Researcher: The target is a bacterial acylphosphatase: MRCFVAGKVQGVWYRASAKKEAVRLGISGWARNLKDGRVEIFACGDVDKLDLFYAWIKKGPHLARVQEHSREDLPWQDYQGFDSF

The starting minibinder is: SNFDHPLTRREQKRYIRKYARELRRIEREFRRVMGAGGDPKKILAVLAKAARLLSDLDDLEYQVRRNRRLRRRVLALEDRGEATYAAIIAALKA

Backbone model:
């Protein structure tokens, strides 16, 4: 799963919070800030856990304001750990 | 941010060289992985390295923002790194 979020999503602990939630759900991948102000989230895991993670991604941490979000499912899902870049 | 303090010009040049070497290393690794059959797990590992490098370059771009010549060098590395990241994504989708 490759996701993008836009809005007030940088400088609000979004990436660190995404890592914490991913670890809780057993999801691997990474989150990185983009120059255009979006956050990219790359997530690998079980489909049901990915759906739960995307529900969180749409909201983010308390300080975030997610105004736009998108999800693209990818053919391969095996990765170890979750990185905050 | 990778940097807790303003970098000197000498340090800025050193990091530019360091990140240029890392990008070449990632490009070689990507070619090697694809030449060996394109294992999706290994493609993902290279993608993560590229993502980290792009984050490091963004931090360096801020450090060199007032030096036109050094900033151009960092932006060129970022352009090349983003192209590499996009190529690795395309390989995952194939």
């Amino acid at each position: 799963m490759r996701c993008f979020v836009a809005g007030k999503v940088q400088g609000v602990w979004y990436r660190a919070s995404a890592k914490k939630e991913a670890v809780r759900l057993g999801i691997s991948g990474w989150a990185r800030n983009l120059k255009d102000g979006r956050v990219e989230i790359f997530a690998c895991g079980d489909v049901d856990k990915l759906d739960l993670f995307y529900a969180w991604i749409k909201k983010g941490p308390h300080l975030a304001r997610v105004q736009e979000h998108s999800r693209e499912d990818l053919p391969w899902q095996d990765y170890q750990g979750f990185d905050s870049f | 941010s990778n940097f807790d303090h303003p970098l000197t010009r000498r340090e800025q040049k050193r990091y530019i060289r360091k990140y240029a070497r890392e990008l070449r290393r990632i490009e070689r690794e990507f070619r090697r992985v694809m030449g060996a059959g394109g294992d999706p797990k290994k493609i993902l590992a290279v993608l993560a390295k590229a993502a980290r490098l792009l984050s490091d370059l963004d931090d360096l771009e801020y450090q060199v923002r007032r030096n036109r010549r050094l900033r151009r060098r960092v932006l060129a590395l970022e352009d090349r790194g983003e192209a590499t990241y996009a190529a690795i994504i395309a390989a995952l989708k194939a």

Modeller: All structures and binding outcomes here are computed predictions, not measurements.

Researcher: Would the binder bind better or worse after Y62R+L75Q?

Modeller: Neither; predicted binding is similar. Binder position 62 has no lasting target contact as tyrosine or arginine. Leu75 grazes the target's Lys35, and glutamine gives up that touch. The starting design stays.

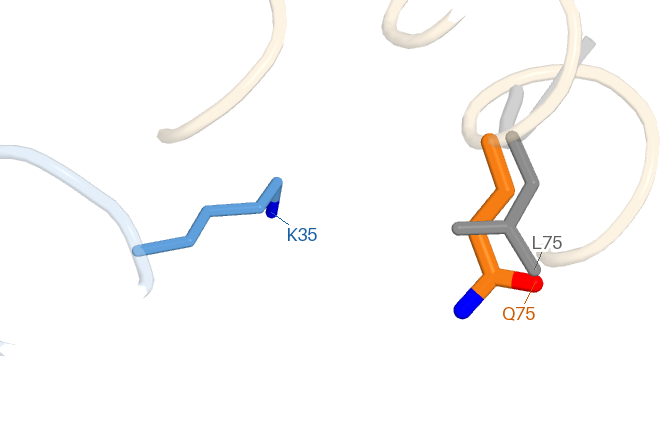
L75Q, with the old side chain in gray, the new one in orange and the target's Lys35 in blue. Only one of the repeated predictions is pictured each time, with dashes for its possible hydrogen bonds; some don't hold up in repeat predictions, and the text doesn't count them.

Researcher: Does R52W weaken or strengthen the association?

Modeller: It is predicted to do neither, so it isn't kept. Like Arg52, the tryptophan rests against the target's Phe85. It adds packing and a hydrogen bond with target Asp83, without evident benefit.

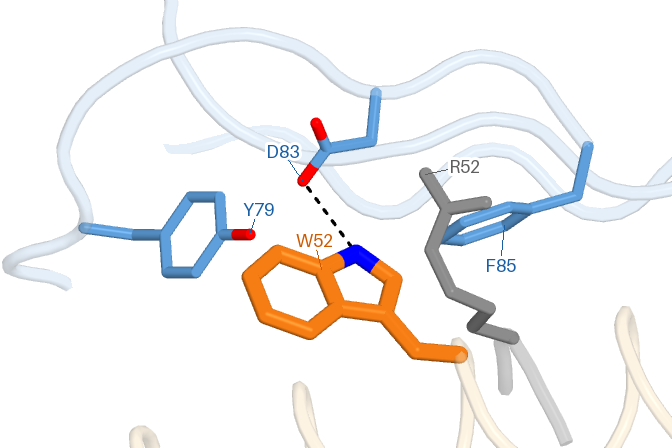
R52W with the target's Tyr79, Asp83 and Phe85.

Researcher: Is Y85L something I'd regret ordering?

Modeller: Probably; predicted binding is far worse. The binder's Tyr85 lies against target Arg32 and Glu40 and hydrogen-bonds to Glu40. Leucine lacks both the ring and the hydroxyl, which may be why the variant cannot be placed reliably on the target.

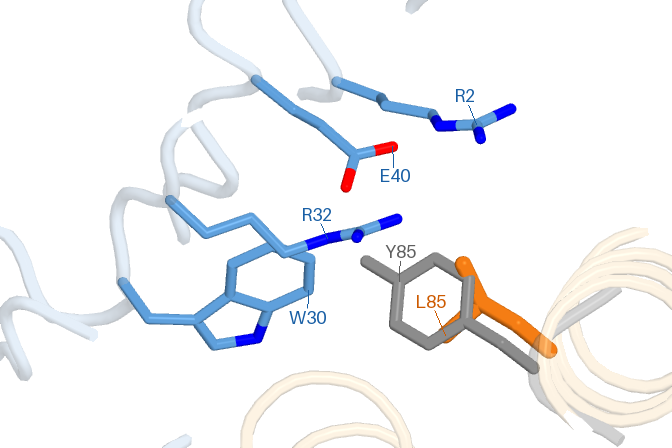
Y85L with the target's Arg2, Trp30, Arg32 and Glu40.

Researcher: Say what A45Y+I88M does to the interaction.

Modeller: It tightens the modelled interaction and becomes the best design so far. Neither binder position, 45 on helix 2 or 88 on helix 3, touches the target consistently before or after. The contacts don't explain the gain, and neither edit can be credited alone.

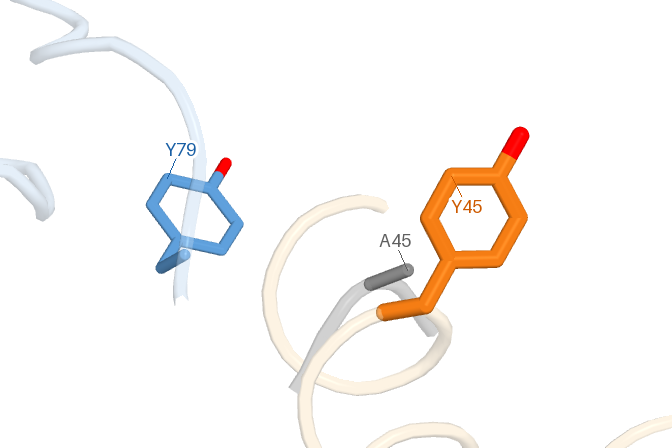
A45Y with the target's Tyr79.

Researcher: Weaker or stronger: that design with K41M?

Modeller: Weaker, by prediction, so Lys41 stays. The lysine only brushes Gln77 and Asp78 in a target loop, while methionine packs against both. Losing a positive charge near the aspartate may outweigh the added packing.

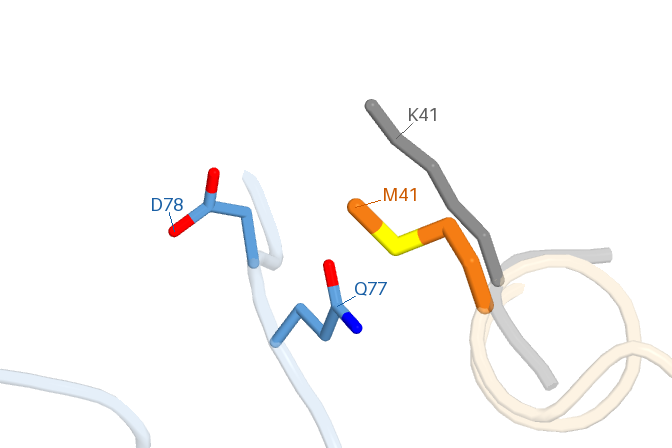
K41M with the target's Gln77 and Asp78.

Researcher: Is it correct to say that S55D outperforms the best design so far?

Modeller: No, predicted binding is on par, and the edit is dropped. The binder sits differently, though. Its Ser55 lies against target Phe85, whereas Asp55 meets target Gly11 and Trp13, hydrogen-bonds to the Gly11 backbone and forms a salt bridge with target Arg15.

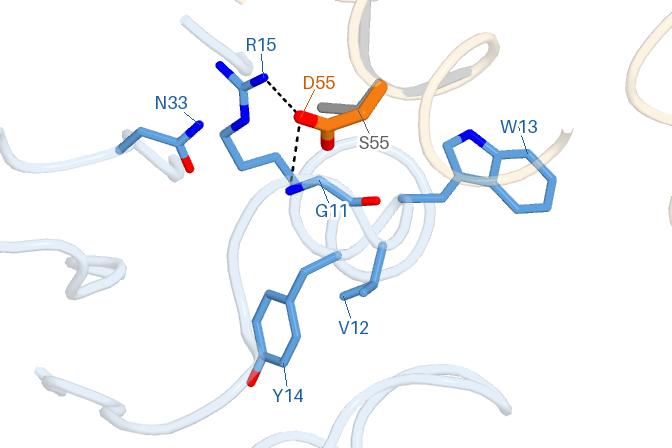
S55D, with the old binder laid onto the new pose, and target residues including Gly11, Trp13 and Arg15.

Researcher: Would binding be better or worse after L54Y+S55F?

Modeller: Worse, the prediction suggests. The binder's Leu54 skims target Arg32; tyrosine packs against it and hydrogen-bonds to the backbone of target Lys35. Position 55 still meets target Phe85, but the binder's Leu44 loses target Trp30 and Tyr79. Together, the larger rings may lever helix 2 away.

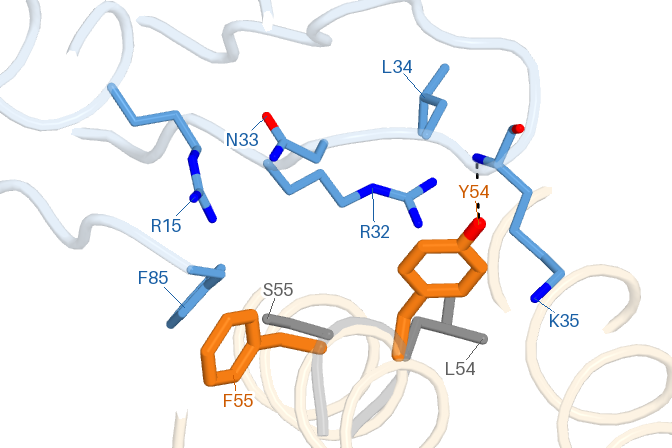
L54Y+S55F with target residues including Arg32, Lys35 and Phe85.

Researcher: Does E82P weaken or strengthen the association?

Modeller: It greatly weakens the predicted association, leaving no dependable pose. The binder's Glu82 forms a salt bridge with target Arg32. Proline removes that charge and probably also distorts helix 3, since it cannot donate a backbone hydrogen bond.

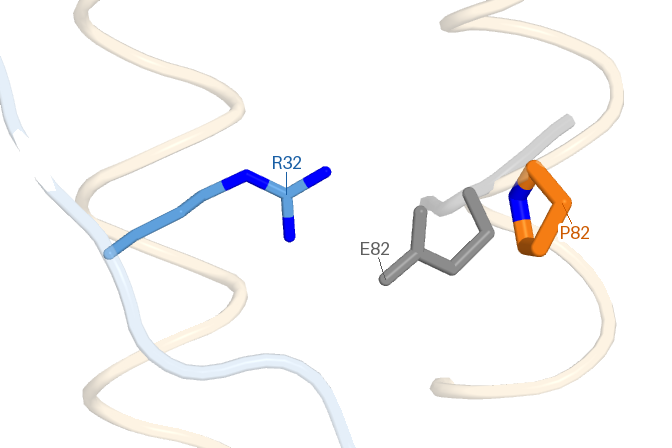
E82P laid onto the earlier design's pose, with the target's Arg32.

Researcher: Would I regret ordering Y85W?

Modeller: Probably; binding is expected to be far worse, with no clear placement. Here the binder's Tyr85 hydrogen-bonds to target Trp30 and Glu40 and lies against target Arg32. As tryptophan and leucine both fare badly, the site seems to need tyrosine's particular shape and hydroxyl.

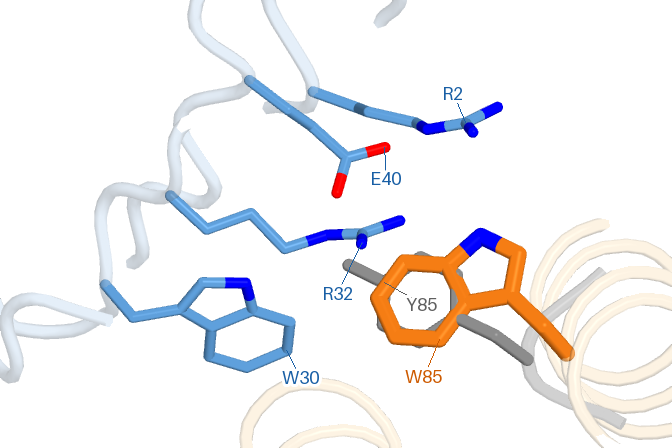
Y85W with the target's Arg2, Trp30, Arg32 and Glu40.

Researcher: Say what D58L does to the interaction.

Modeller: It tightens the predicted interaction and is carried forward. Asp58, on binder helix 2, hardly reaches the target's Lys35, while leucine packs against both that lysine and target Asn33. Lysine's long hydrocarbon stem plausibly offers a surface for a nonpolar neighbor.

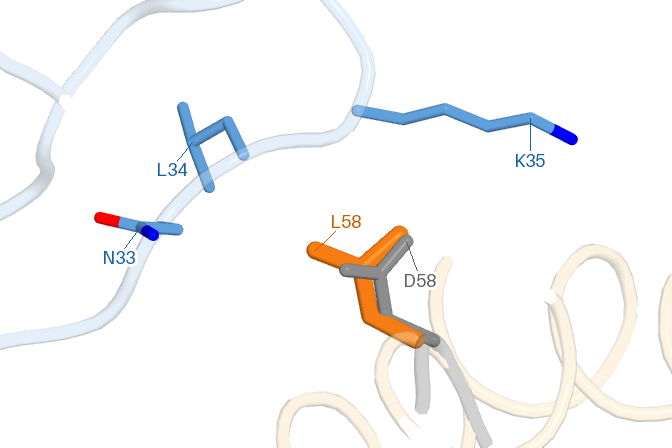
D58L with the target's Asn33, Leu34 and Lys35.

Researcher: Weaker or stronger: the binder with K41F+L92R?

Modeller: Weaker, as modelled. In the best design so far, Lys41 forms a salt bridge with target Asp78; phenylalanine keeps only the packing. Binder position 92 goes from grazing target Pro75 to lying against target Gln77, and the binder's Leu47 loses target Phe42. Either edit could be responsible.

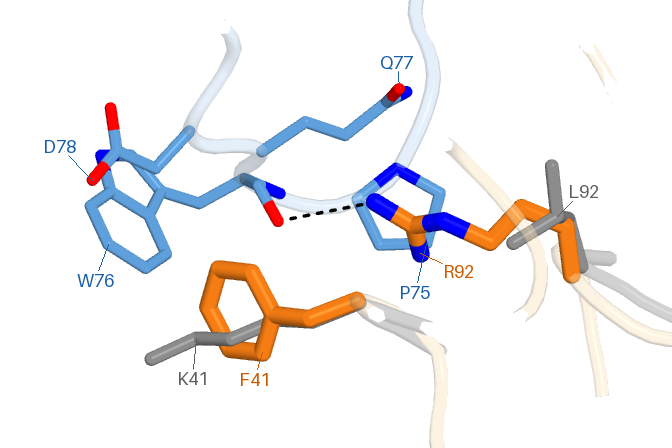
K41F+L92R with the target's Pro75, Trp76, Gln77 and Asp78.

Researcher: With D58L now in place, does S55D outperform the best design so far?

Modeller: No, it is predicted to underperform badly. The binder's Ser55 rests on target Phe85, and this time the aspartate variant finds no convincing pose. An edit's effect can apparently depend on its neighbors, though the contacts don't show how.

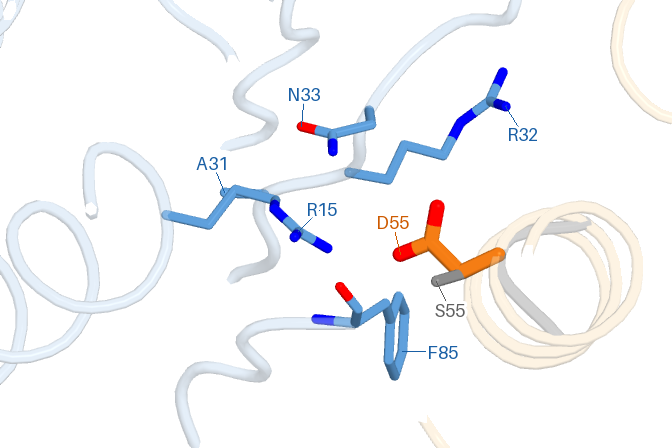
S55D laid onto the earlier design's pose, with target residues including Arg15, Arg32 and Phe85.

Researcher: Would the binder bind better or worse after A48D+Y85E?

Modeller: Far worse by prediction, with no trustworthy pose. The binder's Ala48 nestles against target Trp30 and Tyr79, where a charge is probably costly to bury. Glutamate at 85 gives up tyrosine's ring and could repel target Glu40. The two effects can't be separated.

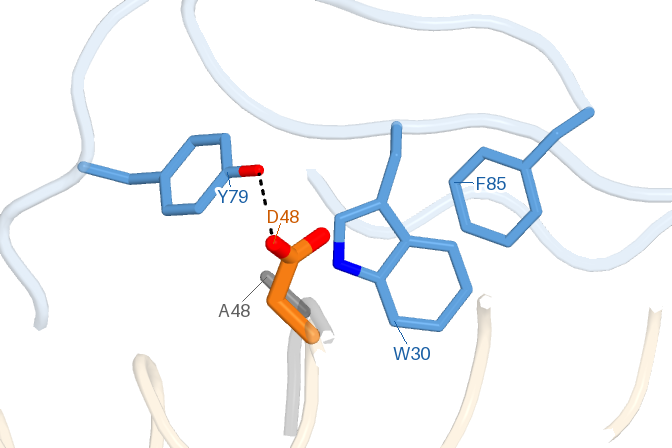
A48D with the target's Trp30, Tyr79 and Phe85.

Researcher: Does L54Q weaken or strengthen the association?

Modeller: It weakens the computed association. Either side chain only skims target Arg32. Elsewhere, the binder's Tyr45 gains a hydrogen bond to the backbone of target Gln80, but its Leu47 and Leu58 lose target Phe42 and Asn33, respectively. Leu54 may help seat helix 2 indirectly.

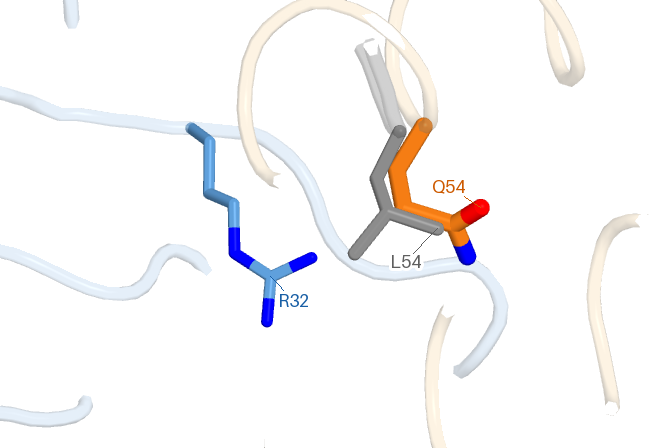
L54Q with the target's Arg32.

Researcher: Is A51V an order I'd regret?

Modeller: Probably; predicted binding gets far worse. The binder's Ala51 fits against target Trp30 and Phe85. Valine also reaches target Arg32, but binder Leu44, Tyr45 and Leu47 lose target Trp30, Tyr79 and Phe42, respectively. The branched side chain seems to wedge the surfaces apart.

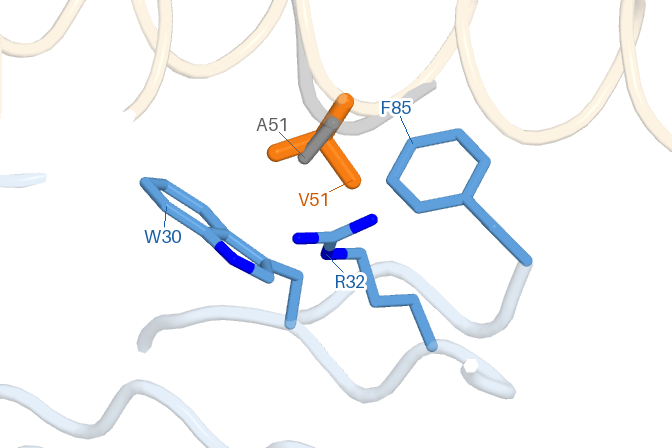
A51V with the target's Trp30, Arg32 and Phe85.

Researcher: What does L92M do to the interaction?

Modeller: It loosens the modelled interaction. The binder's Leu92 lightly touches target Pro75, and methionine brushes both that proline and target Phe42. Binder Tyr45 also gains a hydrogen bond to the backbone of target Gln80. These contacts don't account for the loss.

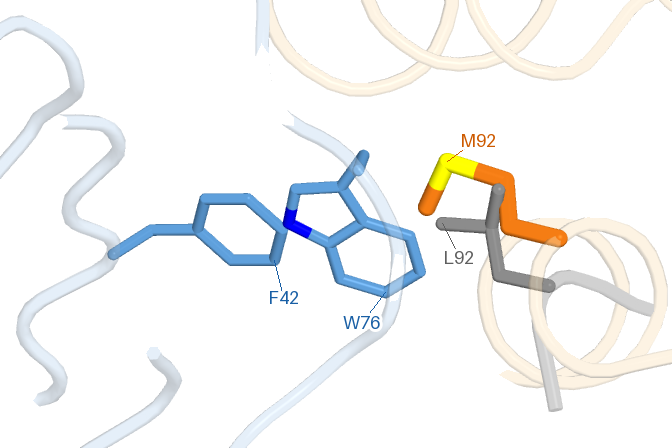
L92M with the target's Phe42 and Trp76.

Researcher: Weaker or stronger: the binder with P40M?

Modeller: Neither, by prediction. Proline and methionine both lack a steady target contact at this spot on binder helix 2, and Pro40 stays.

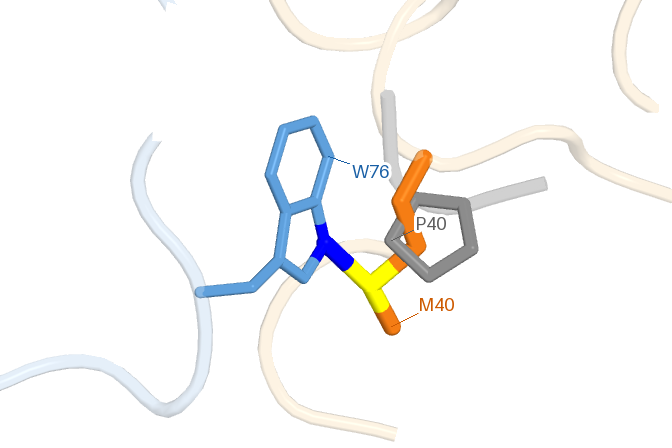
P40M with the target's Trp76.

Researcher: Is it correct that Y45A+L58F outperforms the best design so far?

Modeller: No, its predicted binding is far worse. In the best design so far, Tyr45 does pack against target Tyr79, and alanine loses that contact. At binder position 58, phenylalanine keeps target Lys35 but loses Asn33. Either loss, or both, could matter.

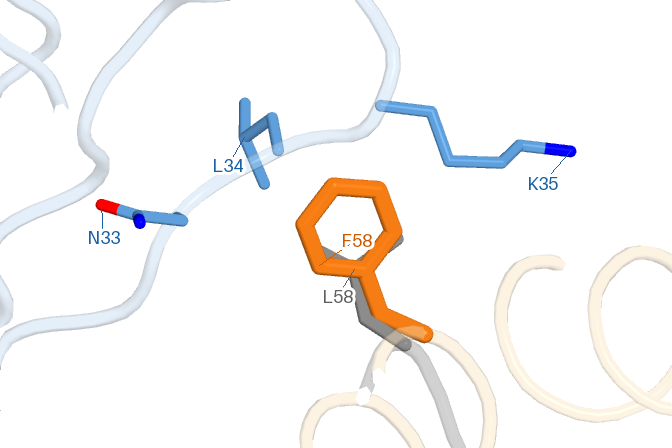
L58F with the target's Asn33, Leu34 and Lys35.

Researcher: Would the binder bind better or worse after L75E?

Modeller: Better, by prediction, and the edit is kept. On binder helix 3, leucine's glancing contact with target Lys35 becomes a salt bridge. The binder's Lys93 also no longer sits near the like-charged target Arg2. Charge plausibly matters here, since neutral glutamine, paired with Y62R, brings no gain.

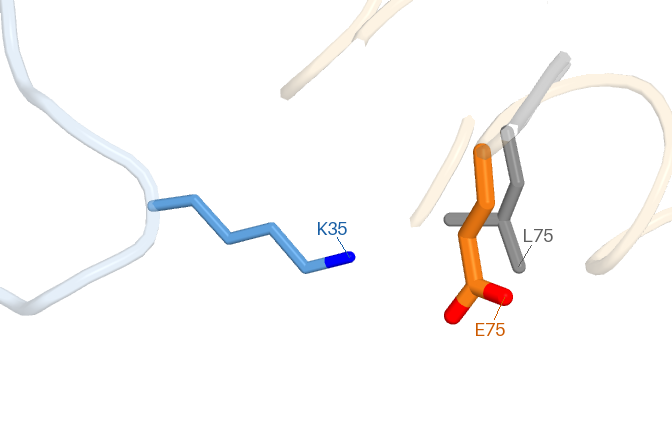
L75E with the target's Lys35.

Researcher: Which design is best overall?

Modeller: The one carrying A45Y+D58L+L75E+I88M, which has a confidently modelled interface and is predicted to bind far better than the start: SNFDHPLTRREQKRYIRKYARELRRIEREFRRVMGAGGDPKKILYVLAKAARLLSDLLDLEYQVRRNRRLRRRVEALEDRGEATYAAMIAALKA

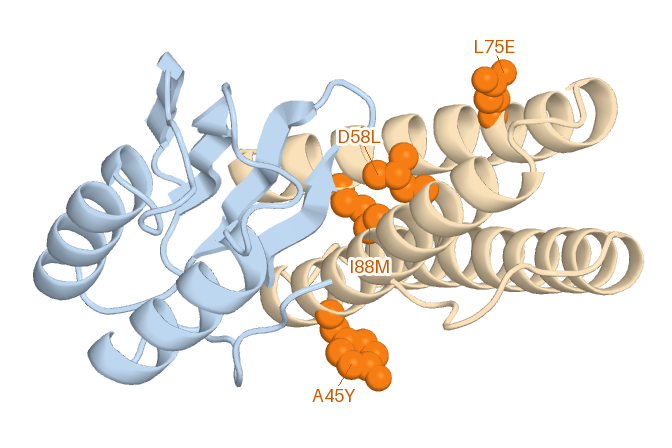
The final complex, with the target pale blue, the binder pale orange and the side chains changed by A45Y+D58L+L75E+I88M as orange spheres.

Researcher: What does this target want from a binder?

Modeller: The predictions favor a close-fitting nonpolar face on helix 2, set against the target's aromatic Trp30, Phe42, Tyr79 and Phe85. That means leucines at binder positions 44 and 47, small alanines at 48 and 51, and serine alongside at 55.

They also favor acidic partners for the target's basic residues: binder Glu82 for Arg32, and binder Glu61, Glu75 and Glu78 for Lys35, with binder Leu58 packed against that lysine and target Asn33. Position 85 calls for tyrosine, hydrogen-bonded to target Trp30 and Glu40, while the binder's Lys93 pairs with target Glu72.

They disfavor replacing the binder's Tyr85, putting proline at 82 or valine at 51, and combining Asp55 with Leu58. Binder Lys41, Leu54 and Leu92 are also best left alone. Avoid adding bulk that gains a local contact at the cost of the packing along helix 2.